# Reading side-chain changes in a nanobody against PilT

The target is the twitching motility protein PilT from Cysteiniphilum, possibly a single domain of it.

Target sequence: MYLLDTHYLIWLLYEPQKLSAKLTKIIENTDNDIFFSAMSIFEITIKESIGKLKVAPDFTNHLEESGLQSLPFLADHANWLRTLTLDIHKDPFDRALIAQSAVEGINLITQDRLILEYSNVLRHIKDL

Starting nanobody, numbered sequentially rather than by an antibody scheme: EVQVVESGGGLVQPGGSLRLSCAASGFDLEKNAAVIGWYRQAPGNQHERVAIIYPGNFTDYPDSVKGRFTISRDNAKNTGYLQMNSLKSEDTAVYYCAAESIGIEGPKYWGQGTQVTVSS

The two are predicted to dock like this:
């Protein structure tokens, strides 16, 4: 079970050549459950509203048509951050994804170097 | 220098067709994961979006033109197109092309506009 970070969602639909061969095979394998977070959609809409990103209006539907499953973001996900003693990151959306993937017991797929520095402690964080 | 230049406007009768072109230079549409949009402005009105094409060829149209207008792109020619069919008098406007990257940020490059007049 895999949760893609927001960056990979953009690449999946718009720039798939930027995905590694390994990640591409994982996504294409129908035995794998591939998820996207509601918090990634929230991040995208914020960036769009301030002119930093442009996506198709049906972006979420396009992710689902690609075989990805939506995960809602819950209070229990947010509360997990209280247990995190690490000073990882300023980005609240990345913090939300770390928390959600930890609570759900799924692998968070990211290339963010700051997040990956903690992969020895936060073992659900993967660079593929 | 980045330039976007529209062409293909003119006078046409109701029910007619026109094909607009949007030629980009200094900005590679494929390498920049470009979004190409067509907008129109009639006198006294604000710009109205009439078509957008995203990387991966996803498109979006308002109801006013859906089924009549088709946006496309040819990356080899670094050019976007707007095929306008079944034209109506209310389609009369100056049509503008814009190009931008979907990326983190960047300027939106606008053309000078091309006049489309639908009149009997």
């Amino acid at each position: 079970m895999y949760l893609l970070d927001t960056h990979y969602l953009i690449w999946l639909l718009y720039e798939p050549q930027k995905l590694s061969a390994k990640l591409t095979k994982i996504i294409e394998n129908t035995d794998n459950d591939i998820f996207f977070s509601a918090m990634s959609i929230f991040e995208i809409t914020i960036k769009e509203s301030i002119g930093k990103l442009k996506v198709a209006p049906d972006f979420t539907n396009h992710l689902e048509e690609s075989g990805l499953q939506s995960l809602p973001f819950l209070a229990d996900h947010a509360n997990w951050l209280r247990t995190l003693t690490l000073d990882i990151h300023k980005d609240p959306f990345d913090r939300a994804l770390i928390a959600q993937s930890a609570v759900e017991g799924i692998n968070l797929i990211t290339q963010d170097r700051l997040i990956l520095e903690y992969s020895n402690v936060l073992r659900h964080i993967k660079d593929l | 220098e980045v330039q976007v230049v529209e062409s293909g406007g003119g006078l046409v009768q109701p029910g007619g067709s026109l094909r607009l072109s949007c030629a980009a230079s200094g900005f590679d549409l494929e390498k920049n994961a470009a979004v190409i949009g067509w907008y129109r402005q009639a006198p006294g009105n604000q710009h109205e979006r009439v078509a957008i094409i995203y990387p991966g060829n996803f498109t979006d149209y308002p109801d006013s033109v859906k089924g009549r207008f088709t946006i496309s792109r040819d990356n080899a020619k670094n050019t976007g197109y707007l095929q306008m069919n079944s034209l109506k008098s209310e389609d009369t406007a100056v049509y503008y092309c814009a190009a931008e990257s979907i990326g983190i940020e960047g300027p939106k490059y606008w053309g000078q506009g091309t006049q489309v007049t639908v009149s009997s």

Nothing here has been measured, and every structure and every effect on binding is a model's prediction.

## CDR3 and the target's G51–K54 loop

The first mutant carries I104L in CDR3, which is predicted to help binding. The starting nanobody cannot be placed on the target with confidence, so I104 has no contacts to compare. In the mutant, L104 lies against G51, K52, L53 and K54, a stretch of loop in the target.

Isoleucine and leucine are the same size and similarly hydrophobic, but isoleucine branches right beside the backbone and leucine one carbon further out. That difference in shape may let CDR3 settle against the loop. I104L becomes part of the parent sequence, the design on which the next mutant is built.

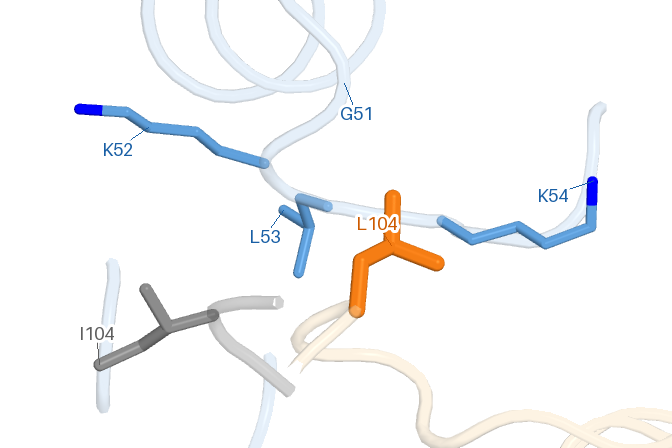
I104L beside target G51, K52, L53 and K54, with the old binder laid onto the new pose, the old side chain in gray, the new one in orange and the target's residues in blue. In every panel, a dashed line is a polar contact in that particular model; only those that persist from model to model count as bonds in the text.

## Around the target's L13 and Y14

With G56M/F58V in CDR2, the nanobody is expected to bind far worse than the parent sequence. In the parent, G56 just grazes target L13, while F58 rests on the target's helical residues L13, Y14 and H62. The mutant has no reliable modelled position.

Valine probably cannot cover the surface that a phenyl ring does, and methionine adds bulk where glycine has no side chain. Either could be responsible, since the two change together. Neither is kept.

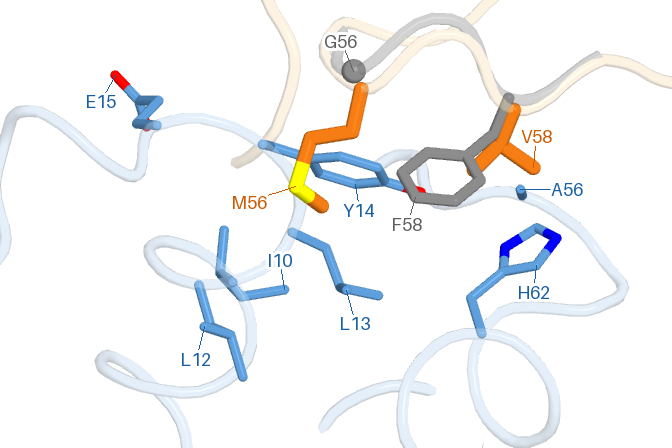
G56M/F58V laid onto the parent's pose, near target residues including L13, Y14 and H62.

For I102L in CDR3, the computed effect on binding is unfavorable. The parent's I102 leans on target Y14, and its backbone forms a hydrogen bond with the backbone of target K54. With leucine, the placement of the nanobody becomes uncertain.

Leucine has the same backbone groups, so the likelier cause is side-chain shape. Branching near the backbone favors an extended chain, which may line up the hydrogen bond while fitting against Y14. The same swap thus has opposite effects at binder positions 102 and 104, and I102 stays.

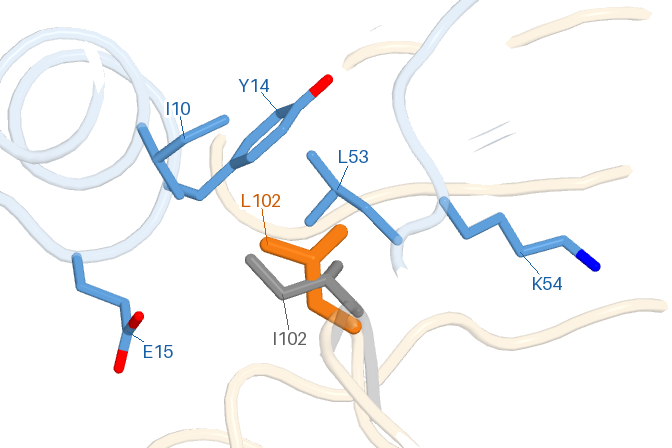
I102L with target I10, Y14, E15, L53 and K54.

The P55Y/I102M mutant has a far lower predicted affinity than the parent sequence. P55 in CDR2 and I102 in CDR3 both touch target Y14 in the parent, and no dependable complex emerges once they are replaced. A compact, rigid proline gives way to a large aromatic ring, and a branched side chain to a flexible one. This could disturb the fit around Y14 from both loops, though each mutation's share is unknown. The parent sequence is unchanged.

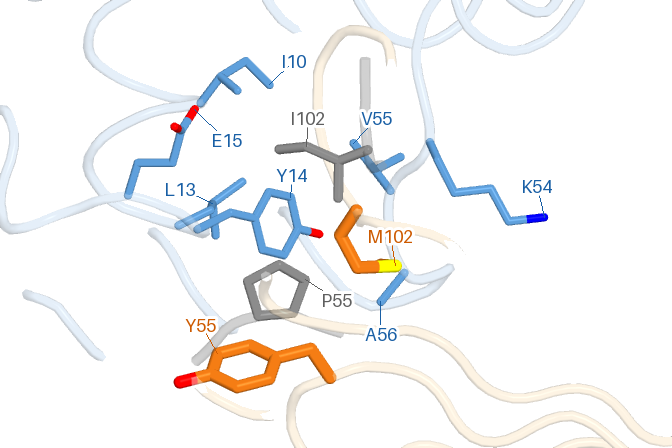
P55Y/I102M among target residues including L13, Y14, E15 and K54.

## Between the target's helix and its K54–P57 loop

Y54D, in CDR2, is predicted to hurt binding badly. The binder's Y54 spans two parts of the target, touching helical Y14 as well as K54, V55, A56 and P57 in the loop. It also forms a hydrogen bond to the backbone of V55.

The aspartate mutant cannot be positioned reliably. A short, charged side chain would give up most of the ring's packing and is costly to remove from water, which may explain the loss. The parent sequence keeps Y54.

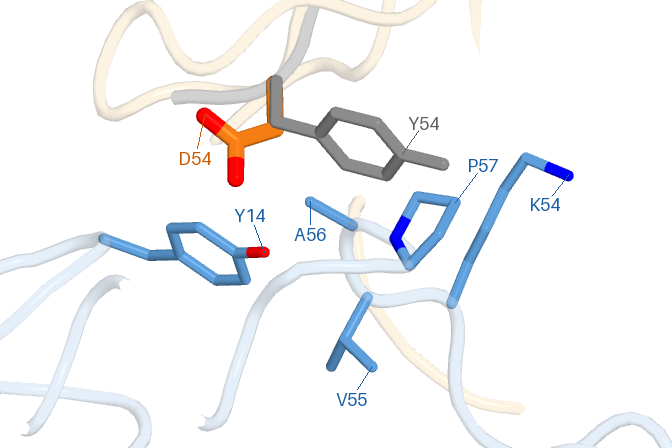
Y54D superimposed on the parent's pose, with target Y14, K54, V55, A56 and P57.

After I52L, also in CDR2, the nanobody is expected to bind about as well as the parent sequence. Isoleucine only brushes target K54, and leucine does the same. With so little contact, the position of the branch seems to matter little. The mutation offers no clear gain and is not carried forward.

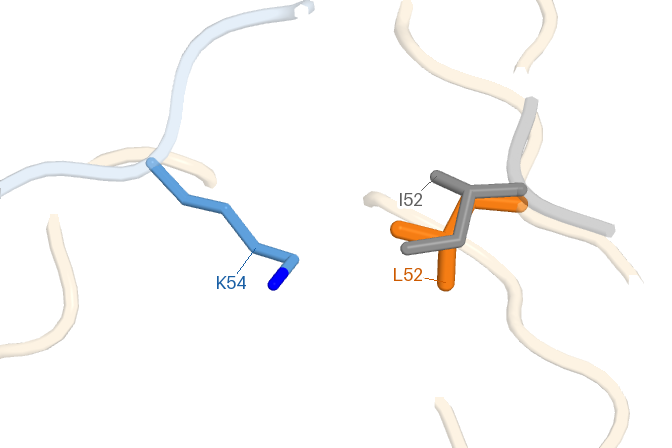
I52L next to target K54.

The modelled effect of Y54R/I102D on binding is strongly unfavorable. The parent's Y54 and I102 each contact both target Y14 and the loop around target K54, whereas the mutant finds no trustworthy placement.

Both mutations put a charge where an uncharged side chain packs. Aspartate might look like a partner for target K54, but the hydrogen bond from I102 runs between backbones and does not imply that a side chain could reach the lysine's charge. The two effects cannot be separated, and the pair is dropped.

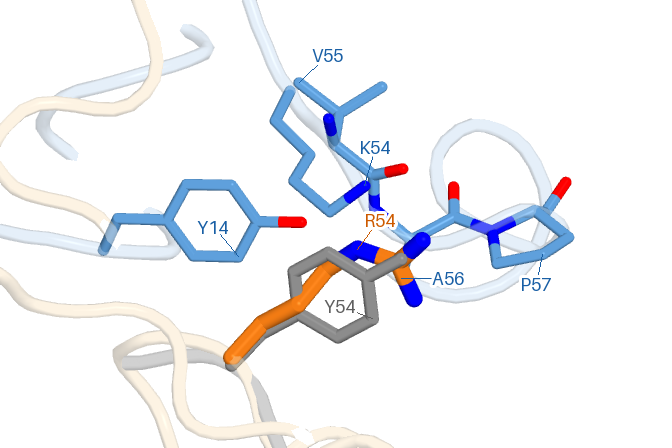
Y54R, from the mutant laid onto the parent's pose, with target Y14, K54, V55, A56 and P57.

For P55W/G56F, the computed affinity is far below that of the parent sequence. In the parent, P55 sits against target Y14 and G56 lightly touches target L13. The mutant's arrangement is too uncertain to read contacts from.

Two large rings may not fit this close to the helix. Proline and glycine also have unusual backbone preferences, so replacing them could reshape the CDR2 turn. Both original residues remain.

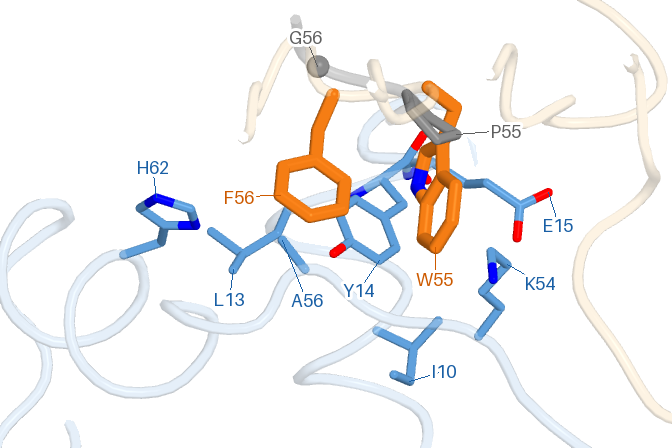
P55W/G56F overlaid on the parent's pose, near target residues including L13, Y14 and H62.

V35Q, in CDR1, is predicted to weaken binding greatly. The binder's V35 packs against target K54, and with glutamine there is no convincing complex. Although lysine ends in a charge, its stem is a hydrocarbon chain that can suit a small hydrophobic neighbor. Glutamine is longer and polar, so it may crowd the site or leave its amide without a partner. V35 is retained.

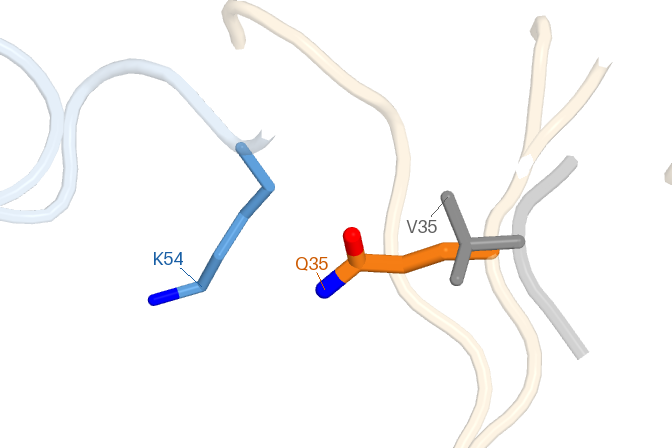
V35Q next to target K54.

## CDR2 near the target's Y14, H62 and P57

With F58W, the nanobody is expected to bind far less well than the parent sequence. The parent's F58 fits against target L13, Y14 and H62, but the tryptophan mutant has no well-defined position. Tryptophan is still aromatic, so a ring alone is evidently not enough. Its wider, fused ring system is plausibly the wrong shape for this patch, and the mutation is set aside.

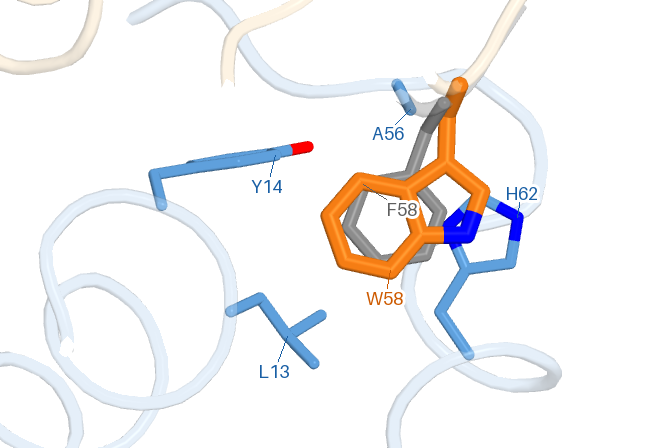
F58W with target L13, Y14, A56 and H62.

D60Y has a strongly unfavorable predicted effect on binding. The binder's D60 touches target P57, and the tyrosine mutant cannot be placed with any certainty. Aromatic rings often stack well on proline, but they need room and the right approach angle. This site may have space only for a short side chain. D60 stays.

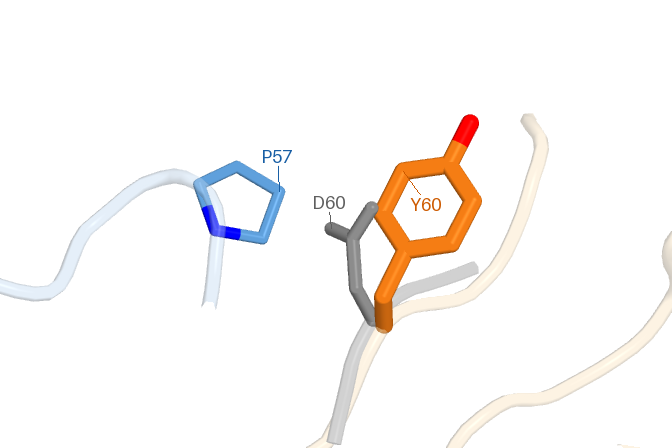
D60Y beside target P57.

The modelled affinity of the P55L mutant is far lower than that of the parent sequence. The parent's proline rests on target Y14, while leucine leaves the complex unresolved.

The earlier P55 mutations each came with a second change, and this one shows that replacing the proline can be damaging on its own. Since leucine is also hydrophobic, proline's compact shape or its restraint on the backbone is probably what counts. P55 is kept.

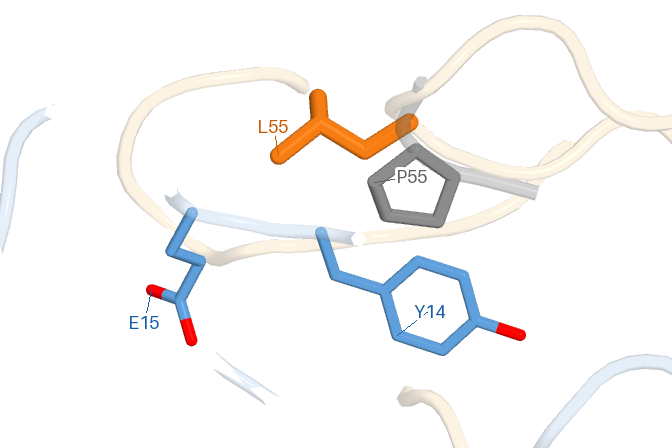
P55L laid onto the parent's pose, with target Y14 and E15.

## Acidic side chains along the target's loop

E100Y, in CDR3, is predicted to hurt binding severely. The binder's E100 lies against target K54 and forms a salt bridge with it. No reliable pose is found for the mutant. Tyrosine could in principle lie along a lysine, but it has no negative charge and is bulkier than glutamate. Loss of the charge pair is a likely cause, and the parent sequence keeps E100.

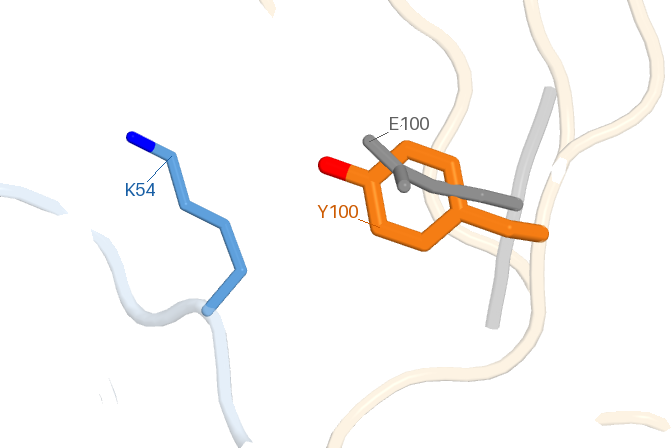
E100Y beside target K54.

Following D60E, the nanobody is expected to bind far worse than the parent sequence. D60 contacts target P57 in the parent, and the mutant's position on the target is uncertain. Glutamate preserves the charge and adds only a methylene group, and the contact with P57 does not explain so large a loss. Taken with D60Y, the result suggests that aspartate's short reach matters. D60E is not adopted.

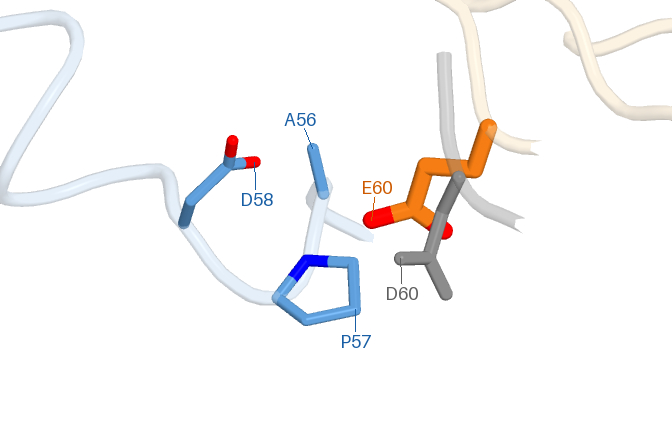
D60E with target A56, P57 and D58.

## CDR2 and CDR3 across the helix and loop

The computed effect of Y54F on binding is favorable. Like the tyrosine, the binder's F54 packs against target Y14, K54, V55 and A56. The hydrogen bond to the V55 backbone and the contact with P57 are gone, and the binder's framework residue R49 now sits near target K54, a like charge.

These contacts do not account for the gain. One possibility is that the hydroxyl costs more to bury than its hydrogen bond repays. Set beside Y54D, the result suggests that the ring is the valuable part of this residue. Y54F joins I104L in the parent sequence.

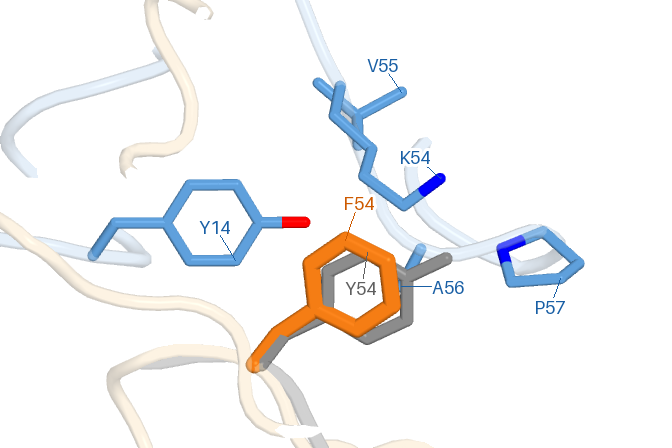
Y54F with target Y14, K54, V55, A56 and P57.

The F58Y/G103Y mutant has a far higher predicted affinity than the parent sequence. In CDR2, Y58 keeps the contacts that phenylalanine makes with target L13, Y14 and H62. In CDR3, G103 only skims target K52 and L53, whereas Y103 packs against I10, E15 and L53 and forms a hydrogen bond to E15. The binder's K108 also comes near target K54, a possible repulsion.

Tyrosine at binder position 103 appears to fill space between the target's helix and loop, offering a ring to hydrophobic residues and a polar partner to glutamate. That makes it a tempting explanation, but neither mutation is tested alone, so the credit belongs to the pair. Both are carried forward.

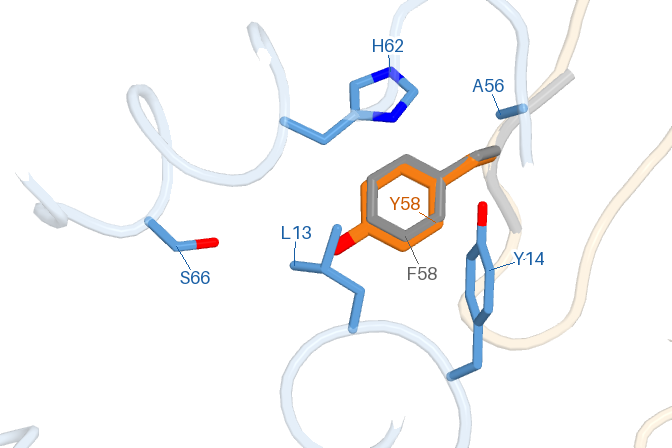
F58Y with target L13, Y14, A56, H62 and S66.

## The interface as a whole

The best design of the series carries Y54F/F58Y/G103Y/I104L. It is predicted to bind far better than the starting nanobody, and its interface is modelled with confidence.

Its sequence is: EVQVVESGGGLVQPGGSLRLSCAASGFDLEKNAAVIGWYRQAPGNQHERVAIIFPGNYTDYPDSVKGRFTISRDNAKNTGYLQMNSLKSEDTAVYYCAAESIYLEGPKYWGQGTQVTVSS

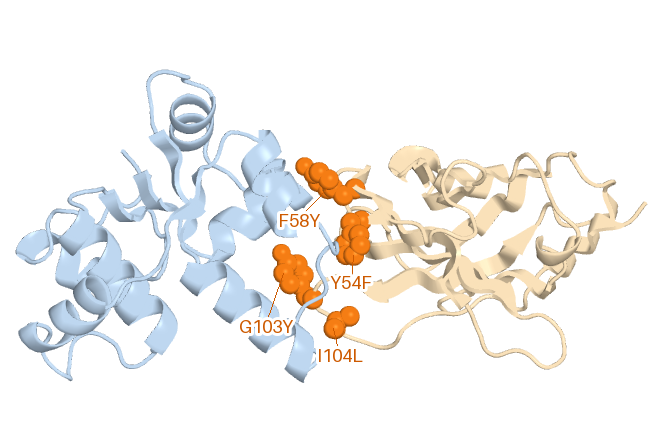
The whole complex, with the target in pale blue, the binder in pale orange and the side chains that differ from the start as orange spheres.

The predictions favor a binder that holds both the target's helix around Y14 and its loop from G51 to P57. In CDR2, they favor phenylalanine at 54 to span the two, proline at 55 against target Y14, a single aromatic ring at 58 against target L13, Y14 and H62, and a short aspartate at 60 beside target P57. In CDR3, they favor isoleucine at 102 and leucine at 104, along with tyrosine at 103 when it is paired with Y58. Target K54 is met by the small hydrophobic V35, the negative charge of E100 and the backbone of I102.

The predictions argue against charge at binder position 54, glutamine at 35, tryptophan at 58, longer side chains at 60, tyrosine in place of E100 and added bulk in the P55–G56 turn. Even conservative swaps need to be judged by site: leucine in place of isoleucine is predicted to help binding at 104, hurt it at 102 and make little difference at 52.